Interviewer: The target is a putative excisionase from Alphaproteobacteria: MKALADGLGTKSMNEPYLCSVSDAAKMLGVGRTKLYDMIAKGEILSMQIGTRRLVKVASIRALIERLTGGAA

The starting binder is a nanobody: QVQLVESGGGLVQPGGSLRLSCAASGFSLEDSLMTWVRQAPGKGPEWIAVIVGGIKIDRTDSTKGRFTISRDNAKNTLYLQMTSLKPEDTALYYCAKLDVADGRLEIAYRGPGTQVTVSS

Predicted complex (target, then binder):
């Protein structure tokens, strides 16, 4: 990342840090069971906040970047 | 019924600009992994850019900085803004919805495409 020191709040955020498991599954076009399998394998990263498991959006970005590294 | 319909292509001189549109029906673009792909004669398909949620990823070095993917959720429409067009940008451009399957991206749906021809 072109990580700028001003990323801490000096401009509008276009990418949330976290999303629900359901949203992540929909974004990737997989079922919830497959998404949990991907989390268990470390392909997608998550965290627990209270009683909810949320997906780290940066890990979705990283996955897509890796999968689009080849030919379309 | 899922449908993707591209428009906005045509003949343009080098250095020109075009805005391609992809109207989607039957599903919401807001939560979908979407891409623009181009297919030039005699070449394999080429990822231009990918968008999902707030994530935008530019893939092709030759178009980086000149082409911008964007989405209007209210109109359920995907866009590709093209500037500083070159003859090598001549191709069929299509939008597609992607799914992740076993470590790969698969095209779930695609449109018929819109032709872009850059010629002097």
């Amino acid at each position: 990342m072109k990580a700028l020191a001003d990323g801490l709040g000096t401009k509008s955020m276009n990418e949330p840090y976290l999303c629900s498991v359901s949203d992540a599954a929909k974004m990737l076009g997989v079922g919830r069971t497959k998404l949990y399998d991907m989390i268990a394998k470390g392909e997608i990263l998550s965290m627990q906040i209270g009683t909810r498991r949320l997906v780290k959006v940066a890990s979705i970005r990283a996955l897509i970047e890796r999968l689009t590294g080849g030919a379309a | 019924q899922v449908q993707l319909v591209e428009s906005g292509g045509g003949l343009v001189q080098p250095g020109g600009s075009l805005r391609l549109s992809c109207a989607a029906s039957g599903f919401s673009l807001e939560d979908s992994l979407m891409t623009w792909v181009r297919q030039a004669p005699g070449k394999g398909p080429e990822w231009i850019a990918v968008i999902v949620g707030g994530i935008k990823i530019d893939r092709t070095d030759s178009t980086k900085g000149r082409f911008t993917i964007s989405r209007d959720n209210a109109k359920n429409t995907l866009y590709l803004q093209m500037t500083s067009l070159k003859p090598e940008d001549t191709a069929l451009y299509y939008c597609a919805k992607l799914d992740v399957a076993d470590g790969r991206l698969e095209i779930a749906y695609r449109g018929p495409g819109t032709q872009v021809t850059v010629s002097s």

With each chain numbered sequentially, how does it sit?

Designer: Its CDR2 loop lays Ile55, Ile57 and Arg59 along a helix carrying target residues Val57 to Thr68. CDR1 and CDR3 make backbone hydrogen bonds to target Met27 and Leu28, while framework residues Pro45 and Trp47 meet the target's tail. All structures and binding effects here are computed, not measured. Each candidate modifies the parent sequence, meaning the best binder so far.

Interviewer: With phenylalanine in place of Leu33 and valine in place of Ile57, how does binding compare with the parent sequence?

Designer: It is predicted to be far worse. Both original side chains rest on target Ile64, and the candidate has no reliable pose. The fit there may be disturbed, but neither substitution can be blamed alone.

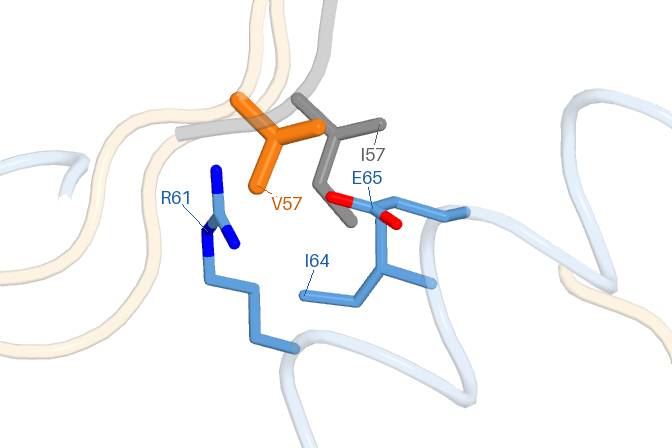
Valine in place of Ile57 near target Arg61, Ile64 and Glu65, with the old side chain gray, the new orange and target residues blue. Dashes in these pictures mark polar contacts in a single prediction; the discussion ignores those that don't recur across predictions.

Interviewer: Which binds more tightly, the parent sequence or a candidate with threonine in place of Ile55?

Designer: The parent, by prediction. Isoleucine nestles among target Glu15, Val57, Ile60 and Arg61. Smaller, polar threonine probably suits that partly greasy patch poorly, and no convincing placement emerges.

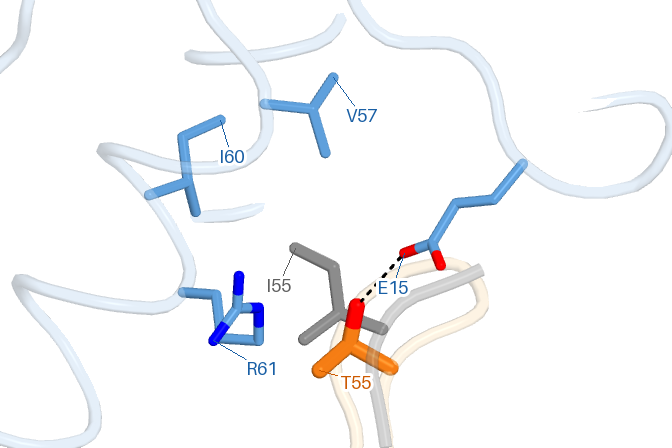
Threonine in place of Ile55, near target Glu15, Val57, Ile60 and Arg61.

Interviewer: Asparagine in place of Asp31: good idea or bad?

Designer: Good idea; predicted affinity rises. Aspartate bonds to target Met27 through the backbone but sits near the like charge of target Asp23. Neutral asparagine lies against Met27 and presumably relieves that repulsion. It is carried forward.

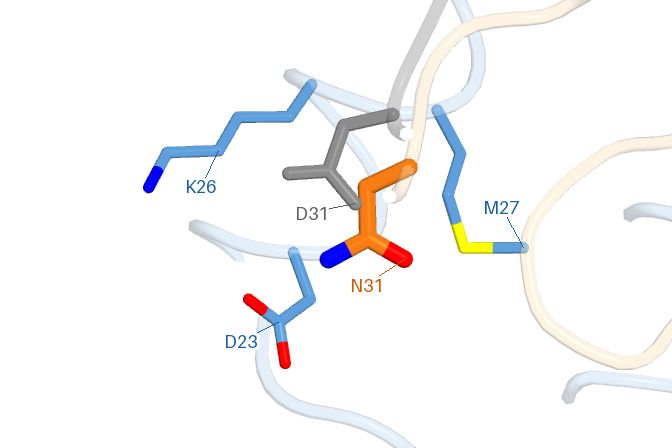
Asparagine in place of Asp31, near target Asp23, Lys26 and Met27.

Interviewer: If I introduce asparagine in place of Asp99 and isoleucine in place of Leu105, does binding go down?

Designer: No, modelled binding goes up, and both are kept. Residue 99 still touches target Gly29, while 105 retains target Leu67 but leaves Thr68. Binder Pro45 gains a backbone hydrogen bond to target Ala72. Which substitution helps is unresolved.

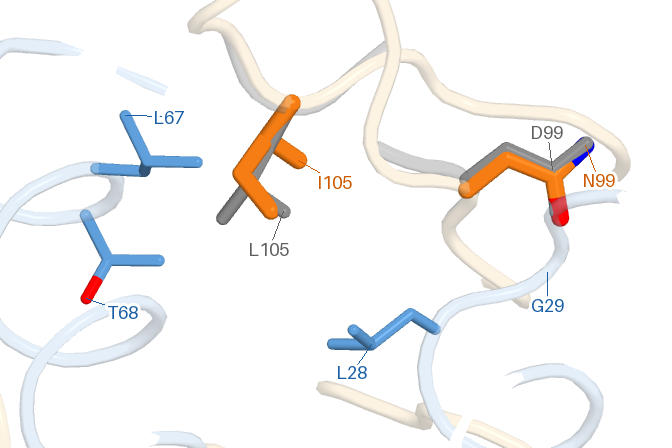
Isoleucine in place of Leu105 and asparagine in place of Asp99, near target Leu28, Gly29, Leu67 and Thr68.

Interviewer: Is isoleucine in place of Lys56, with serine in place of Asp102, harmful or helpful?

Designer: Neither, the predictions suggest, so the parent stays. Position 56 keeps its backbone hydrogen bond to target Arg61. Serine gives up the salt bridge to target Lys34, which may therefore contribute little.

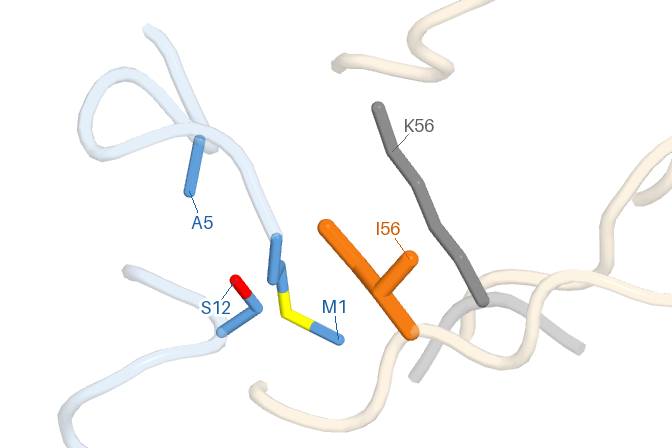
Isoleucine in place of Lys56, with target Met1, Ala5 and Ser12.

Interviewer: My colleague thinks isoleucine in place of Lys56 alone weakens binding. Is that true?

Designer: No, predicted binding is comparable, and lysine stays. The bond to target Arg61 uses the backbone, which plausibly explains why the side chain can change.

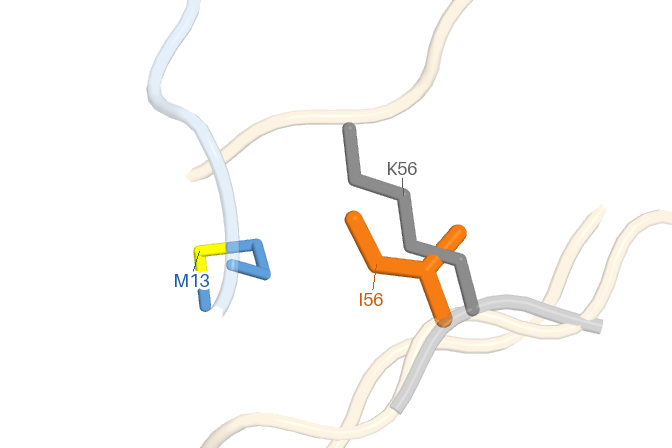
Isoleucine in place of Lys56, with target Met13.

Interviewer: With threonine in place of Ile55, now in the current parent sequence, how does binding compare?

Designer: It is computed to be far worse. Threonine hydrogen-bonds to target Glu15 and still touches Arg61, but loses Val57 and Ile60. Binder Val37 and Pro45 also release target Ala72. The polar bond apparently cannot repay the lost hydrophobic packing.

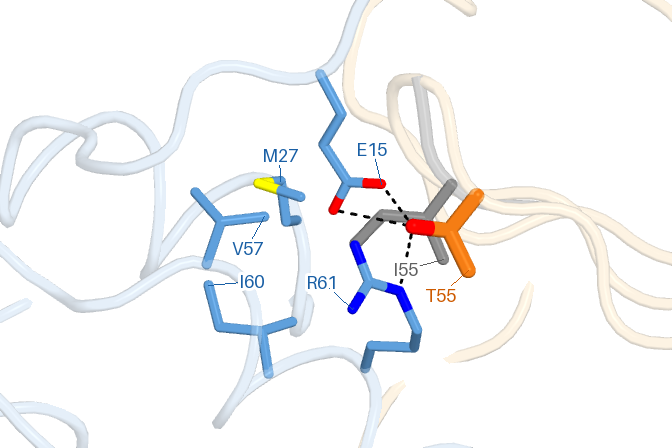
Threonine in place of Ile55, with target Glu15, Met27, Val57, Ile60 and Arg61.

Interviewer: Compare glutamine in place of Asn31 with the parent sequence: which binds more tightly?

Designer: Neither; they are predicted to be equivalent, so asparagine remains. Glutamine only grazes target Asp23, Lys26 and Met27, whereas asparagine rests on Met27. Being a neutral amide may matter more than that contact.

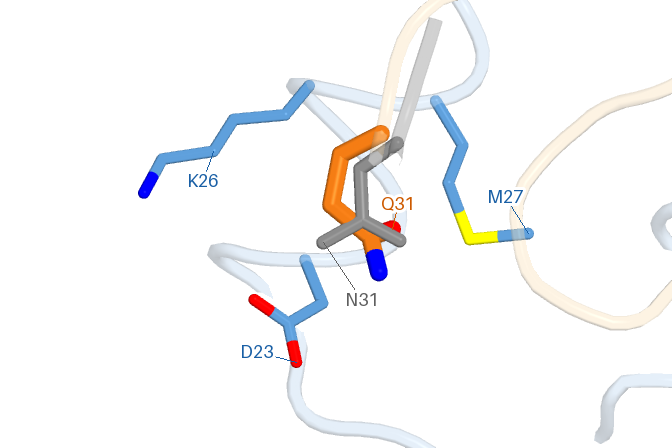
Glutamine in place of Asn31, near target Asp23, Lys26 and Met27.

Interviewer: Phenylalanine in place of Val52, glutamine in place of Lys56 and valine in place of Arg104: good idea or bad?

Designer: Bad idea; predicted binding drops sharply, leaving no dependable pose. Val52 sits against target Met27, where a ring might not fit. Lys56 bonds through its backbone and Arg104 only brushes target Leu67, but the three effects cannot be separated.

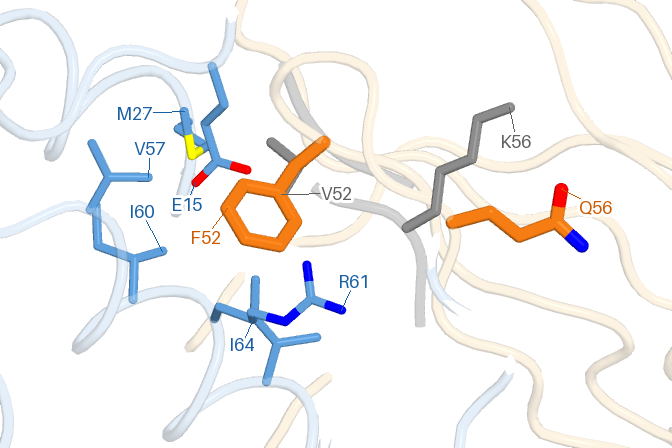
Phenylalanine in place of Val52 and glutamine in place of Lys56, with target residues including Met27, Arg61 and Ile64.

Interviewer: If I put tyrosine in place of Asn31, does binding go down?

Designer: Yes, it is predicted to drop. Tyrosine reaches target Asp23 and Lys26 as well as Met27, yet binder Val37 and Pro45 lose target Ala72. The bulky ring may shift the whole binder.

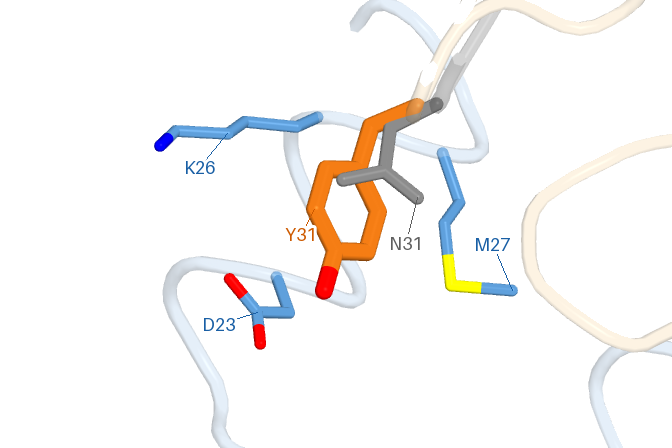
Tyrosine in place of Asn31, near target Asp23, Lys26 and Met27.

Interviewer: Is phenylalanine in place of Asn99, with leucine in place of Ile105, harmful or helpful?

Designer: Harmful, by prediction. They still touch target Gly29 and Leu67 respectively, so local contacts don't explain it. Farther away, binder Arg59 picks up target Gly69, while binder Val37 and Pro45 part from target Ala72.

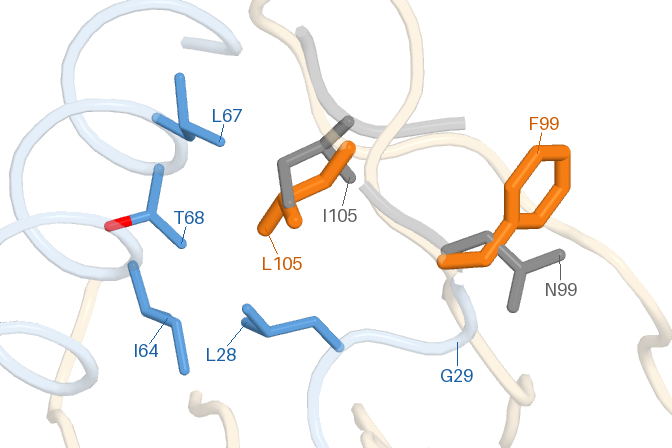
Leucine in place of Ile105 and phenylalanine in place of Asn99, with target residues including Gly29, Leu67 and Thr68.

Interviewer: My colleague expects phenylalanine in place of Ile57 to bind more poorly. Do you agree?

Designer: Yes, the predicted loss is large. The ring touches the same target residues, Arg61, Ile64 and Glu65, but seems to crowd its neighbours: binder Ile55 loses target Ile60, and binder Lys56 its bond to Arg61. A new salt bridge from binder Arg59 to Glu65 does not compensate.

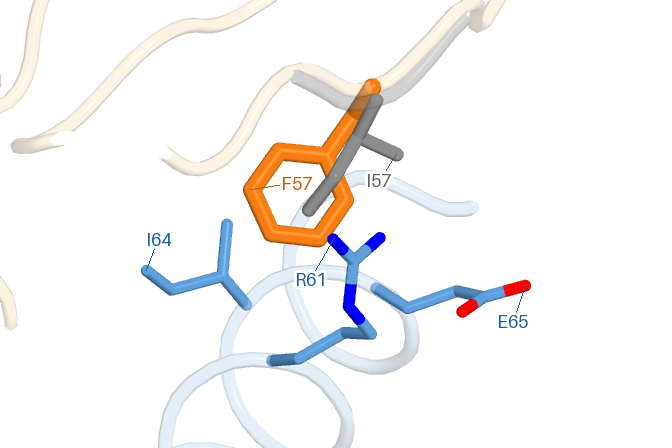
Phenylalanine in place of Ile57, near target Arg61, Ile64 and Glu65.

Interviewer: With tryptophan in place of Ile55, how does the candidate compare with the parent sequence?

Designer: Its modelled binding is far worse. Tryptophan keeps target Val57 and Ile60 but loses Glu15 and Arg61, although binder Ile105 gains target Thr68. Shape appears to matter here as well as hydrophobicity.

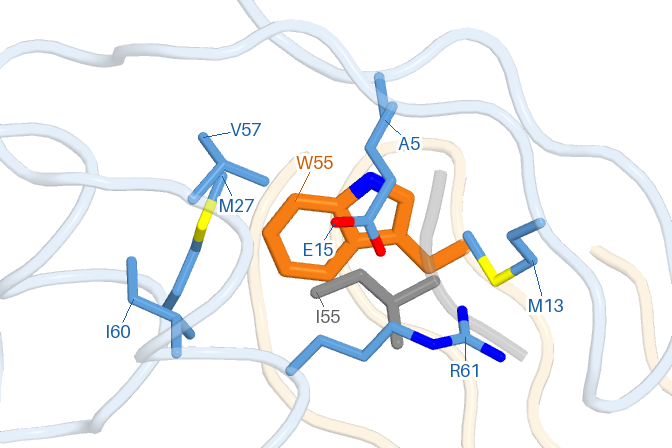
Tryptophan in place of Ile55, with target residues including Glu15, Val57, Ile60 and Arg61.

Interviewer: Take histidine in place of Asn31, aspartate in place of Asn99 and leucine in place of Ile105. Which binds more tightly, candidate or parent?

Designer: The parent, by a wide predicted margin. Histidine touches target Asp23, Lys26 and Met27, with a backbone bond to Met27. Aspartate keeps target Gly29 and leucine regains Thr68, but binder Val37 and Pro45 lose target Ala72. Since this also undoes a favourable pair, histidine's share is unclear.

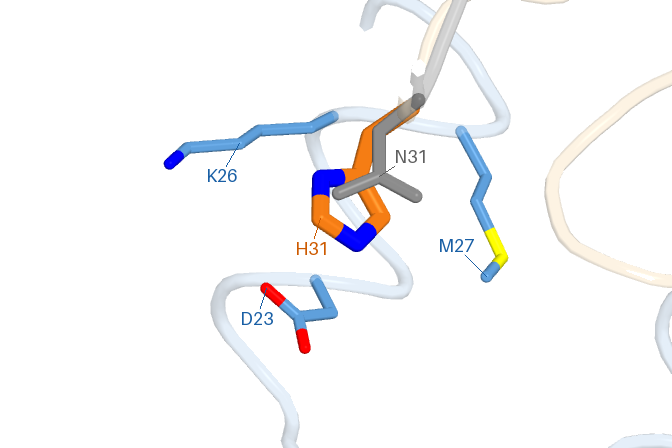
Histidine in place of Asn31, near target Asp23, Lys26 and Met27.

Interviewer: Valine in place of Ser32, isoleucine in place of Val50 and histidine in place of Gly54: good idea or bad?

Designer: Good idea; computed affinity rises, and all three join the parent sequence. Valine meets target Lys26, where serine had no lasting contact. Isoleucine keeps target Ile64 and adds Thr68, which binder Ile105 now touches too. Histidine covers target Asn14, Glu15 and Pro16, where glycine only skimmed Glu15. Together they probably fill unused space, though none can take individual credit.

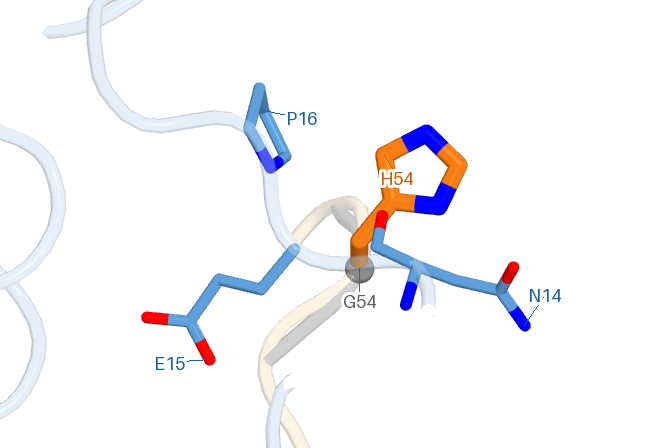
Histidine in place of Gly54, near target Asn14, Glu15 and Pro16.

Interviewer: If I introduce glutamine in place of Ile105, does binding go down?

Designer: Yes, predicted binding falls. Isoleucine lies against target Leu67 and Thr68; glutamine keeps only Leu67, and its polar amide is probably a poorer partner for leucine.

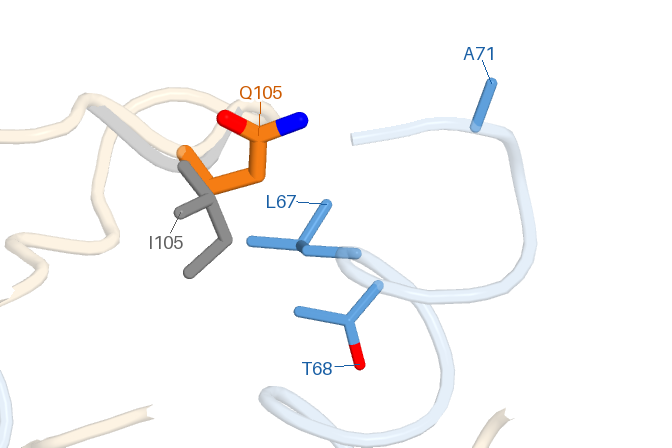
Glutamine in place of Ile105, near target Leu67, Thr68 and Ala71.

Interviewer: Is aspartate in place of Gly103 harmful or helpful?

Designer: Neither, as modelled, so glycine stays. Glycine scarcely reaches target Leu67, while aspartate forms a salt bridge with target Arg66. The cost of shedding water may cancel that attraction.

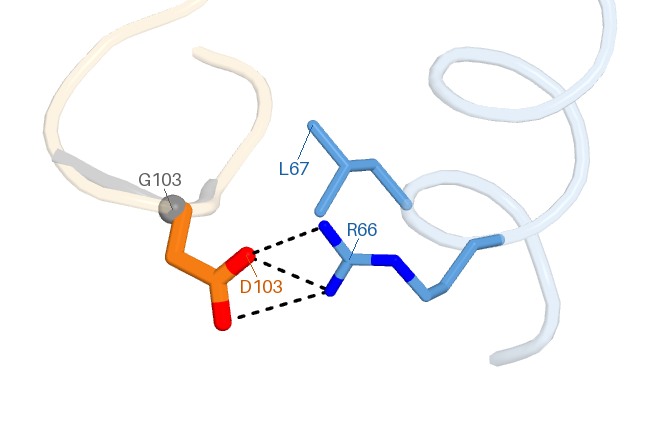
Aspartate in place of Gly103, near target Arg66 and Leu67.

Interviewer: Is my colleague correct that glutamate in place of Arg59 weakens binding?

Designer: Yes, greatly, according to the prediction. Arginine lies on target Thr68 and hydrogen-bonds to its side chain and to the backbones of target Glu65 and Thr68. Glutamate holds no stable contact, likely because it cannot donate such bonds. Binder Val37 and Pro45 lose target Ala72 too.

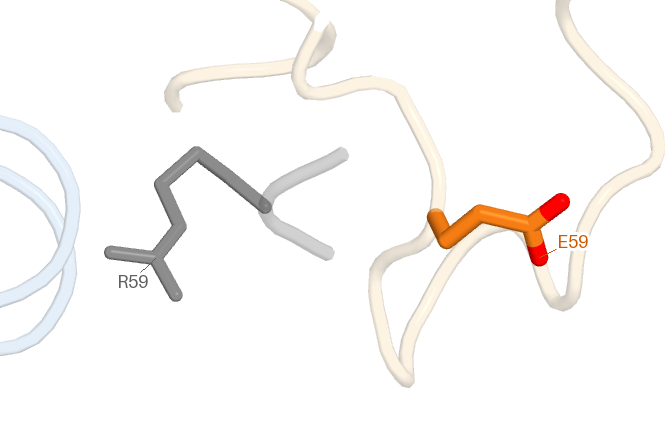
Glutamate in place of Arg59, with the old binder laid onto the new pose and no target residue near enough to draw.

Interviewer: With phenylalanine in place of both Leu33 and Ile55, and histidine in place of Arg59, how does binding compare?

Designer: It is predicted to be far worse, with no trustworthy pose. The original residues engage target Ile64, the patch around Ile60, and Thr68 respectively. Rings may fit those sites badly, but no single cause is isolated.

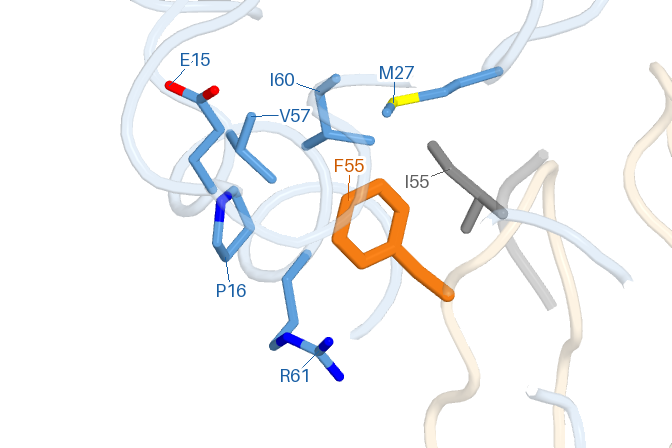
Phenylalanine in place of Ile55, with target residues including Glu15, Val57, Ile60 and Arg61.

Interviewer: Which design comes out best overall?

Designer: The one carrying Asn31, Val32, Ile50, His54, Asn99 and Ile105. It has a confidently modelled interface and is predicted to bind far better than the start: QVQLVESGGGLVQPGGSLRLSCAASGFSLENVLMTWVRQAPGKGPEWIAIIVGHIKIDRTDSTKGRFTISRDNAKNTLYLQMTSLKPEDTALYYCAKLNVADGRIEIAYRGPGTQVTVSS

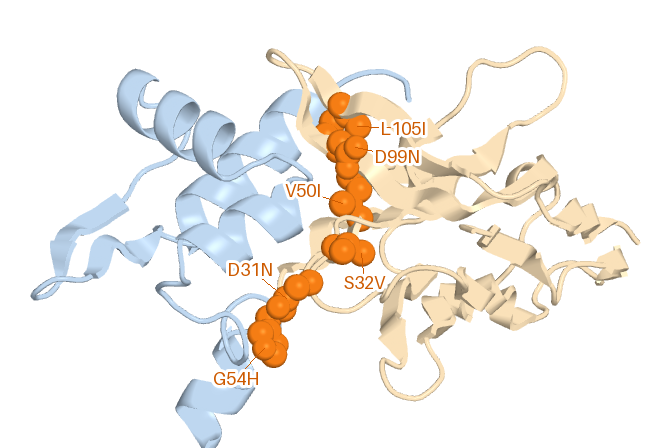
The whole final complex, target pale blue and binder pale orange, with side chains that differ from the start as orange spheres.

Interviewer: What does this target want from a binder?

Designer: The predictions favor medium-sized aliphatic side chains against the target helix around Ile60, Ile64 and Leu67, particularly binder Ile55 and Ile57, supported by Leu33 and Ile105. They favor arginine at binder position 59 to donate hydrogen bonds at the helix's end, and a neutral amide at 31 beside target Asp23. Binder Asn99 and Ile105 help as a pair, and Val32, Ile50 and His54 extend the packing as a group. Salt bridges from binder positions 102 and 103 seem to add little, and 56 tolerates isoleucine.

They argue against threonine or tryptophan at binder position 55, phenylalanine at 57, glutamate at 59, glutamine at 105, and aspartate or tyrosine at 31. They also favor preserving the framework's hold on target Ala72, whose loss repeatedly accompanies weaker predicted binding.